# A nanobody against an AIG2-like gamma-glutamyl cyclotransferase

The starting design is a 122-residue nanobody that rests all three CDR loops on a patch of helix, strand and loop in its target, an AIG2-like gamma-glutamyl cyclotransferase from Gammaproteobacteria. All structures and effects on binding described here are computed by a prediction model, not measured in a laboratory.

Target sequence: MDWYFAYGSNMNPARMQARGLMVLEAMPGCLPGYSLCFNKRAMDRAPGRAYANIRHARQDQVEGVLYRLQDAGEIAKLDHFEGTPIYYSRECLPVMTAHGVQAAWVYIANPAFREEGLLPSKDYLAHLLAGRELLSEAYWSALAALPVHPD

Starting design: QVQLVETGGGLVQAGGSLRLSCAASGNIPTISRMGWYRQAPGKQRELVAAIAYRGRTEYADSVQGRFTISRDNAKNAVYLQMNSLTPEDTAVYFCNARIINLSVPTGTADYWGQGTQVTVSS

Predicted complex (target, then binder):
Amino acid sequence: MDWYFAYGSNMNPARMQARGLMVLEAMPGCLPGYSLCFNKRAMDRAPGRAYANIRHARQDQVEGVLYRLQDAGEIAKLDHFEGTPIYYSRECLPVMTAHGVQAAWVYIANPAFREEGLLPSKDYLAHLLAGRELLSEAYWSALAALPVHPD
Amino acid sequence: QVQLVETGGGLVQAGGSLRLSCAASGNIPTISRMGWYRQAPGKQRELVAAIAYRGRTEYADSVQGRFTISRDNAKNAVYLQMNSLTPEDTAVYFCNARIINLSVPTGTADYWGQGTQVTVSS
């Protein structure tokens, strides 16, 4: 599997580049039946802060960037940054694109590291906002209006 | 590399219309943003209009309401309909394409066409 769906900070291509990822293409993708949330504890930050996660939500969808990785081994680089298999696990899910359904890796926070009532930091949310050119305006505007942790 | 070819420039009377076209050639990854910039003699290149892959548009104040940008993602093409032209619109118009490219620090690379002359006579 050489496809990866980013709904969090990796929607920022500069972040993907800084993490040493090699990709062949990037396009908009949509994951129906899930909603975006911020309930994964940021273990490398002071308490109260979260990273992005997704949860089942029948009437909702998650927008993001679908990357075609250079090869099937590239996903292992992301496992390091996601703390897989401890903090996040990856699953193969059907991502909707303008060209049809594409199976892709998706990182989902493990239950032991989920906590409600947390907020993303402003600098973390900025990475999601950097995906603007591949997100719908409505989705991007909703992200831009999200509350952030008052660092 | 990405090759961009502009067409549709030329000479037109004030109040007239022109339609610029630009297509990217080759086996091209998704182009996240396409647009038109212009440069008049002795001036800096300036944004005219841009359009994101999902259709969000951006226009310079000086062209708002007169120019319309559109794109065809299947053809990797961008179009600029220019109405109510004035002599101040006289410039070389350049096609621009932005592609995600993780070989550069920003993660994106911009590609440019050779430009097409637009001349608006009074």

Numbering runs sequentially along each chain and follows no antibody scheme. The binder's CDR1 meets the target's strand at Ala26 and Met27, as well as its loop residues Glu133 and Leu134. CDR2 covers target Pro28 and the stretch from Arg132 to Glu137, while CDR3 lies along the helix carrying Pro13 to Gln17. Each variant is made from, and compared with, the best design so far, called the working design.

## Contacts from CDR2 and CDR3

The first variant, R56E, reverses the charge of a CDR2 arginine that forms a salt bridge with target Glu137 and lies against the like-charged Arg132. The edit is predicted to diminish binding greatly, and the model finds no reliable placement for the binder. Repulsion from Glu137 probably outweighs any attraction to Arg132.

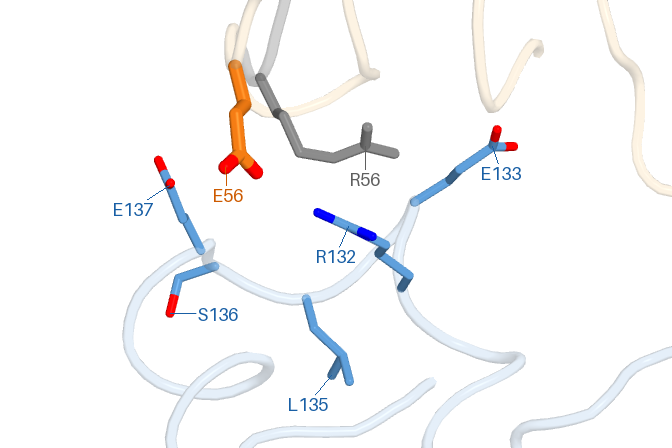
R56E near target Arg132 and Glu137, with the old side chain gray, the new one orange and target residues blue. Each close-up shows one of several predicted models, with close polar atoms joined by dashes; a bond that most other predictions lack is treated as absent in the text.

I100M replaces a CDR3 isoleucine that touches target Pro13 and Ala26. This is computed to be strongly unfavorable. Methionine keeps Ala26 and reaches Val23 and Tyr67, but leaves Pro13, and binder Leu102 loses target Leu21. The branched isoleucine may seat the loop better.

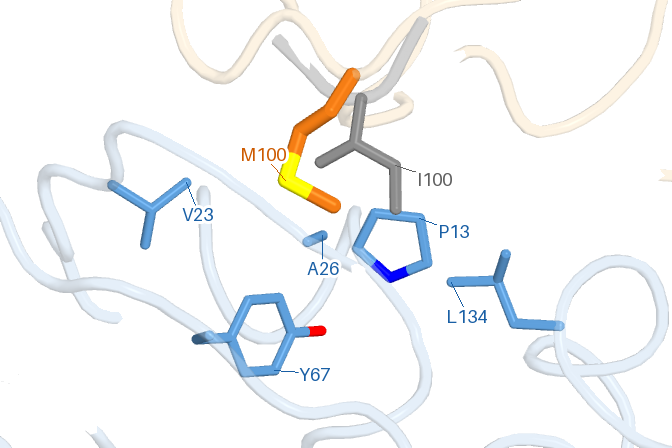
I100M among target Pro13, Val23, Ala26 and Tyr67.

P105I and G107V together alter CDR3 residues that only graze the target helix around Ala14 and Gln17. The variant is a much poorer predicted binder, with no dependable pose. Proline and glycine often set a loop's shape, though neither edit can be blamed separately.

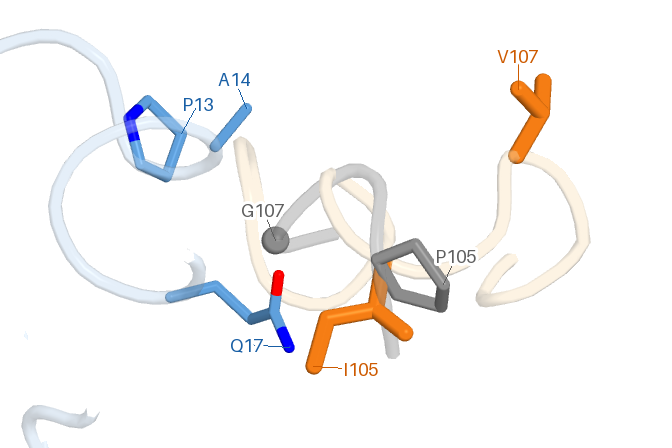
P105I and G107V laid onto the working design's pose, beside target Pro13, Ala14 and Gln17.

Between those positions, T106I changes a threonine whose backbone hydrogen-bonds to that of target Ala14. The predicted effect is strongly negative, and the binder's position becomes uncertain. Isoleucine could make the same backbone bond, so that contact alone does not explain the result.

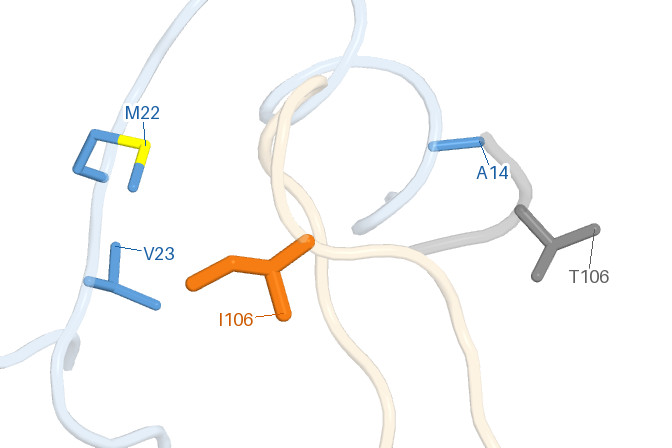
T106I superimposed on the working design's pose, with target Ala14, Met22 and Val23.

## The Glu133 loop and neighboring surfaces

R54S shortens a CDR2 arginine that pairs with target Glu63 and lies across Pro28, Leu134, Leu135 and Ser136. Predicted binding is essentially unchanged, and the working design keeps arginine. Serine gives up those contacts but hydrogen-bonds to the backbone of Glu133, while CDR3 trades its bond to target Ala14 for bonds to Gln17 and Val23. Gains and losses may cancel.

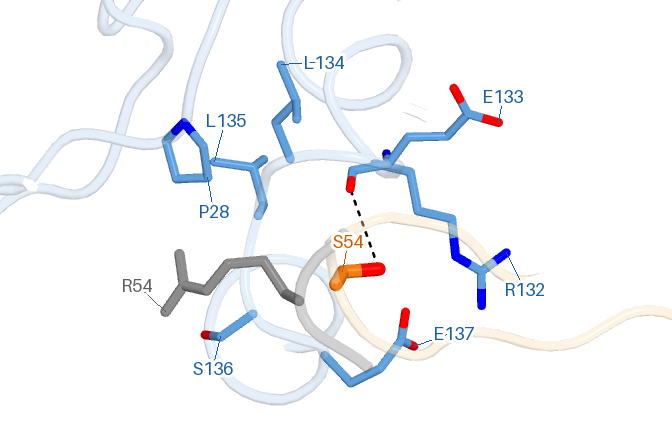
R54S beside target Pro28 and the stretch from Arg132 to Glu137.

In CDR1, R33D puts an acid in place of the arginine that forms a salt bridge with target Glu133. By the model, this variant is far less likely to bind. No clear pose emerges, plausibly because an attraction has become a repulsion.

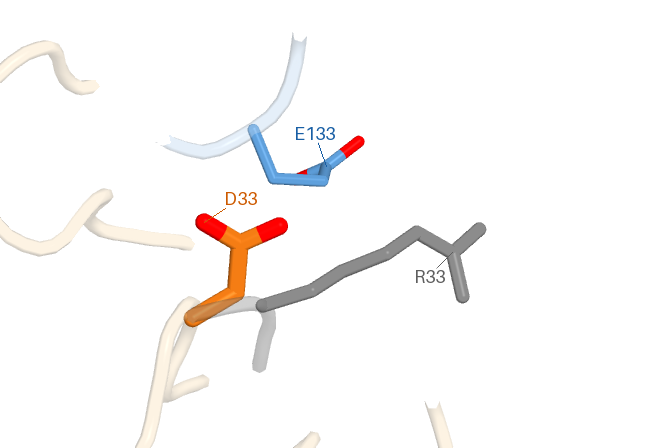
R33D opposite target Glu133.

The next variant combines S32I and I100L. Binder Ser32 hydrogen-bonds to target Glu133 and touches Leu134, while binder Ile100 rests on Pro13 and Ala26. The pair is computed to be unfavorable. Ile32 keeps its neighbors without the hydrogen bond, and Leu100 shifts to target Val23 and Glu25. Either change could be responsible.

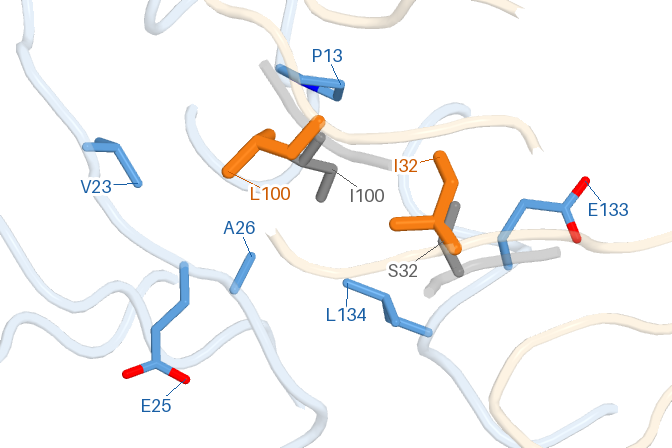
S32I and I100L with target Pro13, Val23, Glu25, Ala26, Glu133 and Leu134.

R33I exchanges the arginine paired with target Glu133 for an uncharged, hydrophobic residue. It is predicted to diminish binding sharply, leaving no trustworthy pose. Since aspartate also fares badly here, losing the arginine seems costly even without added repulsion.

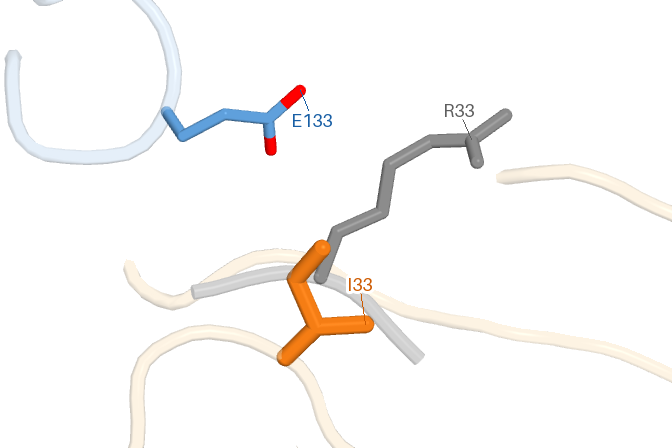
R33I next to target Glu133.

G107L adds a bulky side chain to the CDR3 glycine that skims target Pro13, Ala14 and Gln17. The result is a far poorer predicted binder that the model cannot place with confidence. There may be too little room against the helix, or the loop may need glycine's backbone freedom.

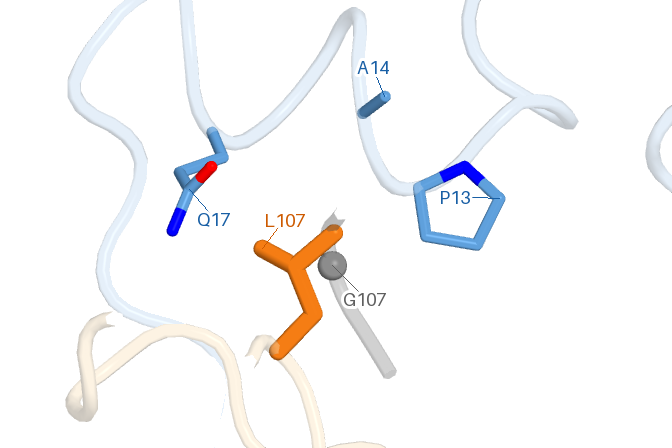
G107L facing target Pro13, Ala14 and Gln17.

Y53Q removes a CDR2 aromatic ring that sits on target Pro28 and Leu134. The predicted effect is negative. Glutamine still touches both and adds a backbone hydrogen bond with Glu133, but its slimmer, polar side chain probably covers this nonpolar surface less well.

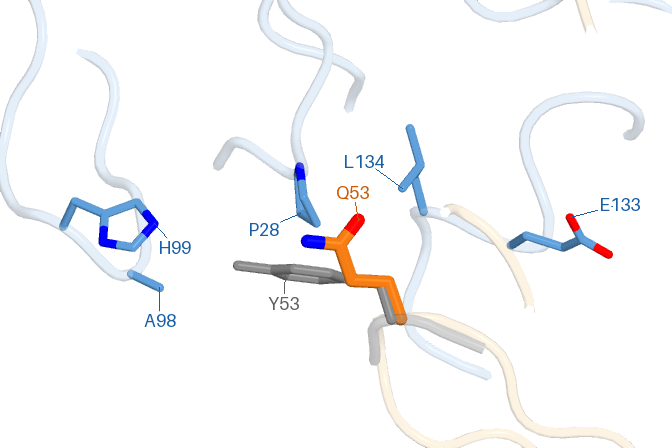
Y53Q near target Pro28, Glu133 and Leu134.

## CDR3 along the Pro13 helix

L102M changes a CDR3 leucine nestled among target Pro13, Met16, Gln17, Leu21 and Val23. The edit is predicted to boost binding and enters the working design. Methionine exchanges Pro13 for Met22, binder Ile100 moves from Pro13 toward Val23 and Glu25, and binder Ser32 loses its hydrogen bond to Glu133. A flexible, unbranched hydrophobic chain may fit this largely nonpolar site better.

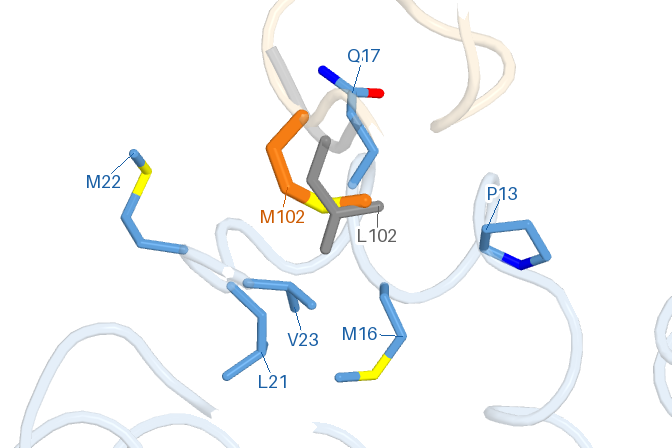
L102M among target Pro13, Met16, Gln17, Leu21, Met22 and Val23.

M102R then introduces a charge where that methionine meets target Met16, Gln17 and Leu21 through Val23. This is computed to be highly unfavorable, and no convincing complex results. Arginine is also long and flexible, so the likely cost is burying its large, charged tip.

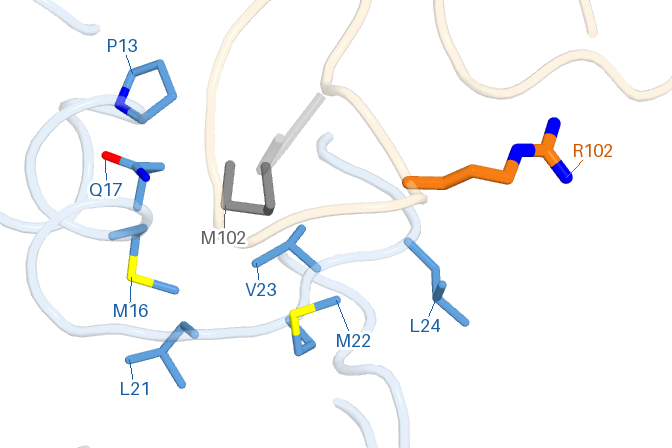
M102R laid onto the working design's pose, amid target Met16, Gln17 and Leu21 through Leu24.

R33I is next paired with P105V. In the working design, Arg33 lies against target Glu133, and Pro105 brushes target Ala14 and Gln17. The model makes this variant much less likely to bind and gives it no reliable pose. The earlier loss with R33I alone suggests that edit could suffice, leaving the valine's role unknown.

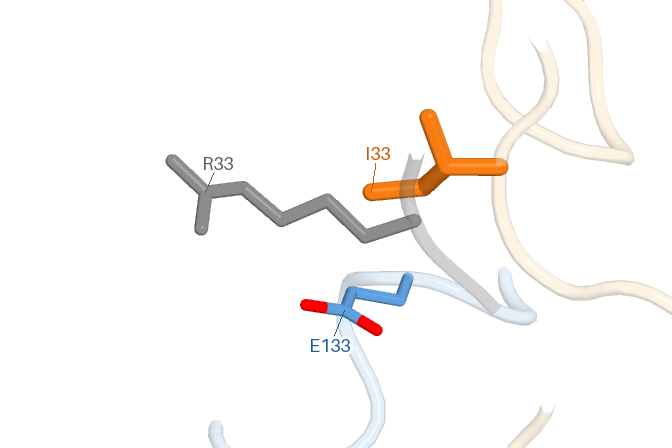
The R33I edit of this pair, with target Glu133.

G107L recurs, now alongside binder Met102, with the glycine still lightly touching target Pro13, Ala14 and Gln17. Again the predicted effect is strongly negative and the placement uncertain. The apparent need for glycine persists in this background.

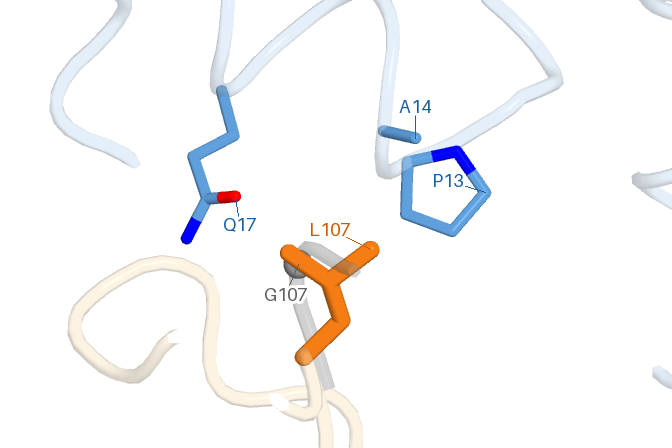
G107L beside target Pro13, Ala14 and Gln17.

## The strand, the Leu134 patch and the helix edge

R54M replaces the CDR2 arginine that spans target Pro28 and Leu134 through Ser136, pairs with Glu63 and now also hydrogen-bonds to the Leu134 backbone. The variant is a better predicted binder and becomes the working design. Methionine keeps the packing without those polar links, and binder Ser32 regains its bond to Glu133. Together with the neutral serine result, this suggests that the charge is dispensable and nonpolar coverage is useful.

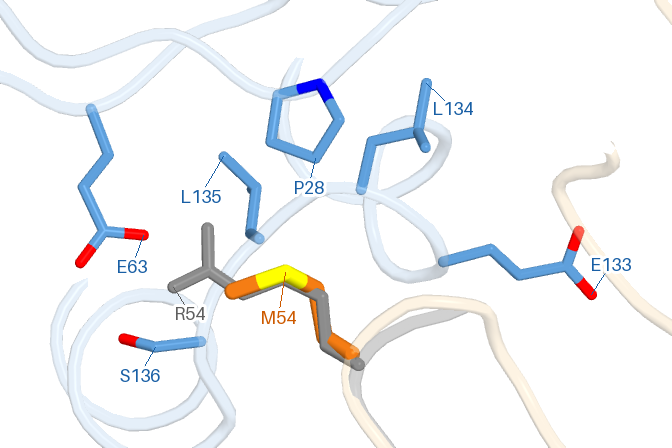
R54M with target Pro28, Glu63 and Glu133 through Ser136.

T30I alters a CDR1 threonine resting on target Met27. It is predicted to diminish binding greatly. Isoleucine contacts Ala26 instead, while binder Ile100 regains target Pro13 and loses Glu25. These modest shifts do not explain so large a loss.

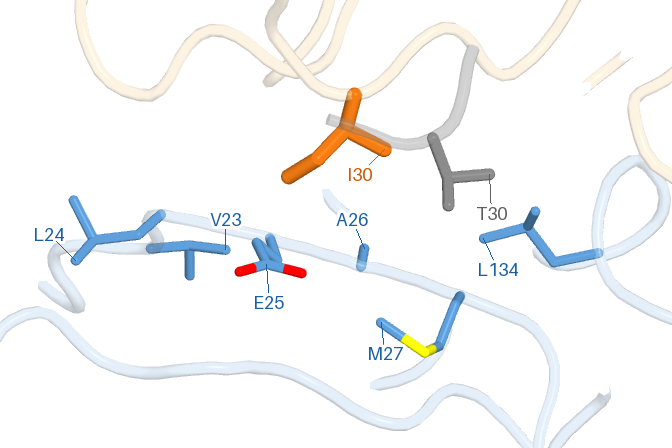
T30I near target Ala26, Met27 and Leu134.

Another variant combines P29I with T30I, replacing a proline that touches target Glu25 and the threonine on Met27. The pair is computed to be favorable, and both edits are carried forward. Ile29 lies along target Val23 through Ala26 and forms a backbone hydrogen bond with Ala26, while Ile30 touches Ala26 and Leu134. Binder Ile100 and Met102 both gain Pro13 while giving up other contacts.

Since T30I alone is unfavorable, P29I makes the difference in this background, although it is not tested by itself. Proline has no backbone NH, so replacing it may let CDR1 pair with the target strand.

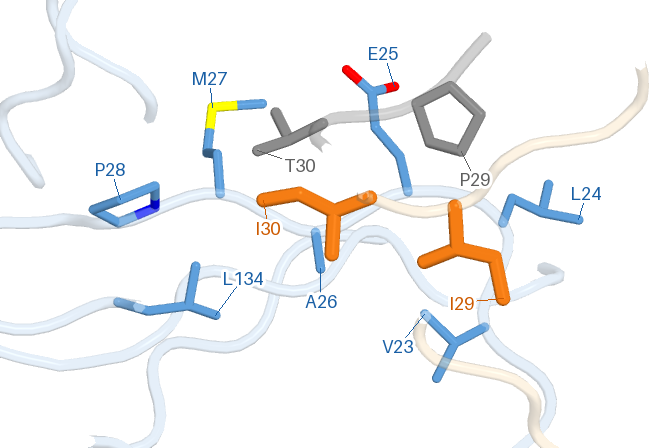
P29I and T30I along target Val23 through Pro28, with Leu134.

I100V and P105W together shorten the CDR3 isoleucine on target Pro13 and enlarge the proline that grazes Ala14 and Gln17. By the model, the variant is far less likely to bind. Valine retains Pro13 and tryptophan scarcely reaches Gln17, but the backbone bonds from binder Ile29 to Ala26 and binder Thr106 to Ala14 disappear. Either edit may disturb how the loops sit.

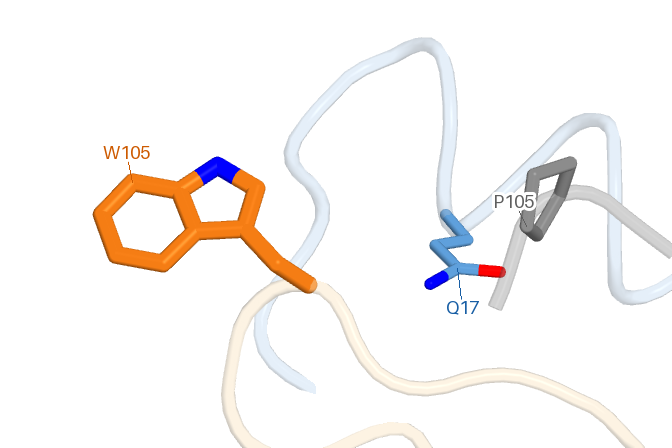
P105W near target Gln17, with the earlier binder laid onto the new pose.

## What this target wants from a binder

The best design overall carries P29I, T30I, R54M and L102M. It is a far better predicted binder than the starting design, and its interface is modelled with confidence.

Final design: QVQLVETGGGLVQAGGSLRLSCAASGNIIIISRMGWYRQAPGKQRELVAAIAYMGRTEYADSVQGRFTISRDNAKNAVYLQMNSLTPEDTAVYFCNARIINMSVPTGTADYWGQGTQVTVSS

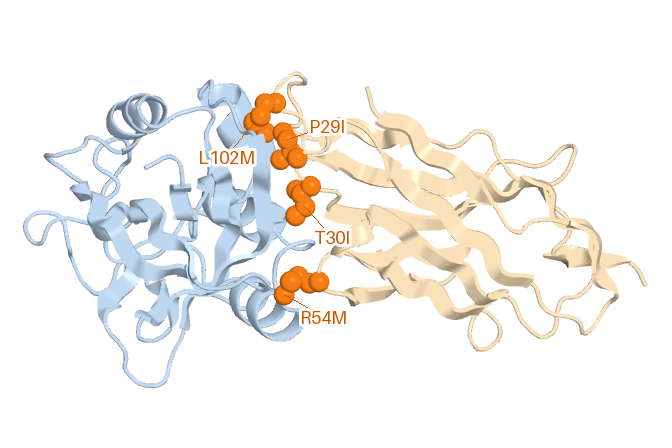
The final complex, with the target pale blue, the binder pale orange and side chains that differ from the start as orange spheres.

The predictions favor arginine at binder positions 33 and 56, facing target Glu133 and Glu137. Nearby, they favor the binder's aromatic Tyr53 and nonpolar Met54 over target Pro28 and Leu134. Along the target strand, they favor isoleucines at binder positions 29 and 30 together, with a backbone bond to target Ala26. In CDR3, they favor Ile100 and a flexible, hydrophobic Met102 against the target's Pro13 helix, with Thr106 and Gly107 retained.

The changes to avoid, by the model, are acids at binder positions 33 and 56, isoleucine at 33 or 106, glutamine at 53, methionine at 100, arginine at 102, bulk at 107, and Ile30 while Pro29 remains. Keeping Pro105 is also prudent: every variant that replaces it is a much poorer predicted binder, though each carries another edit as well.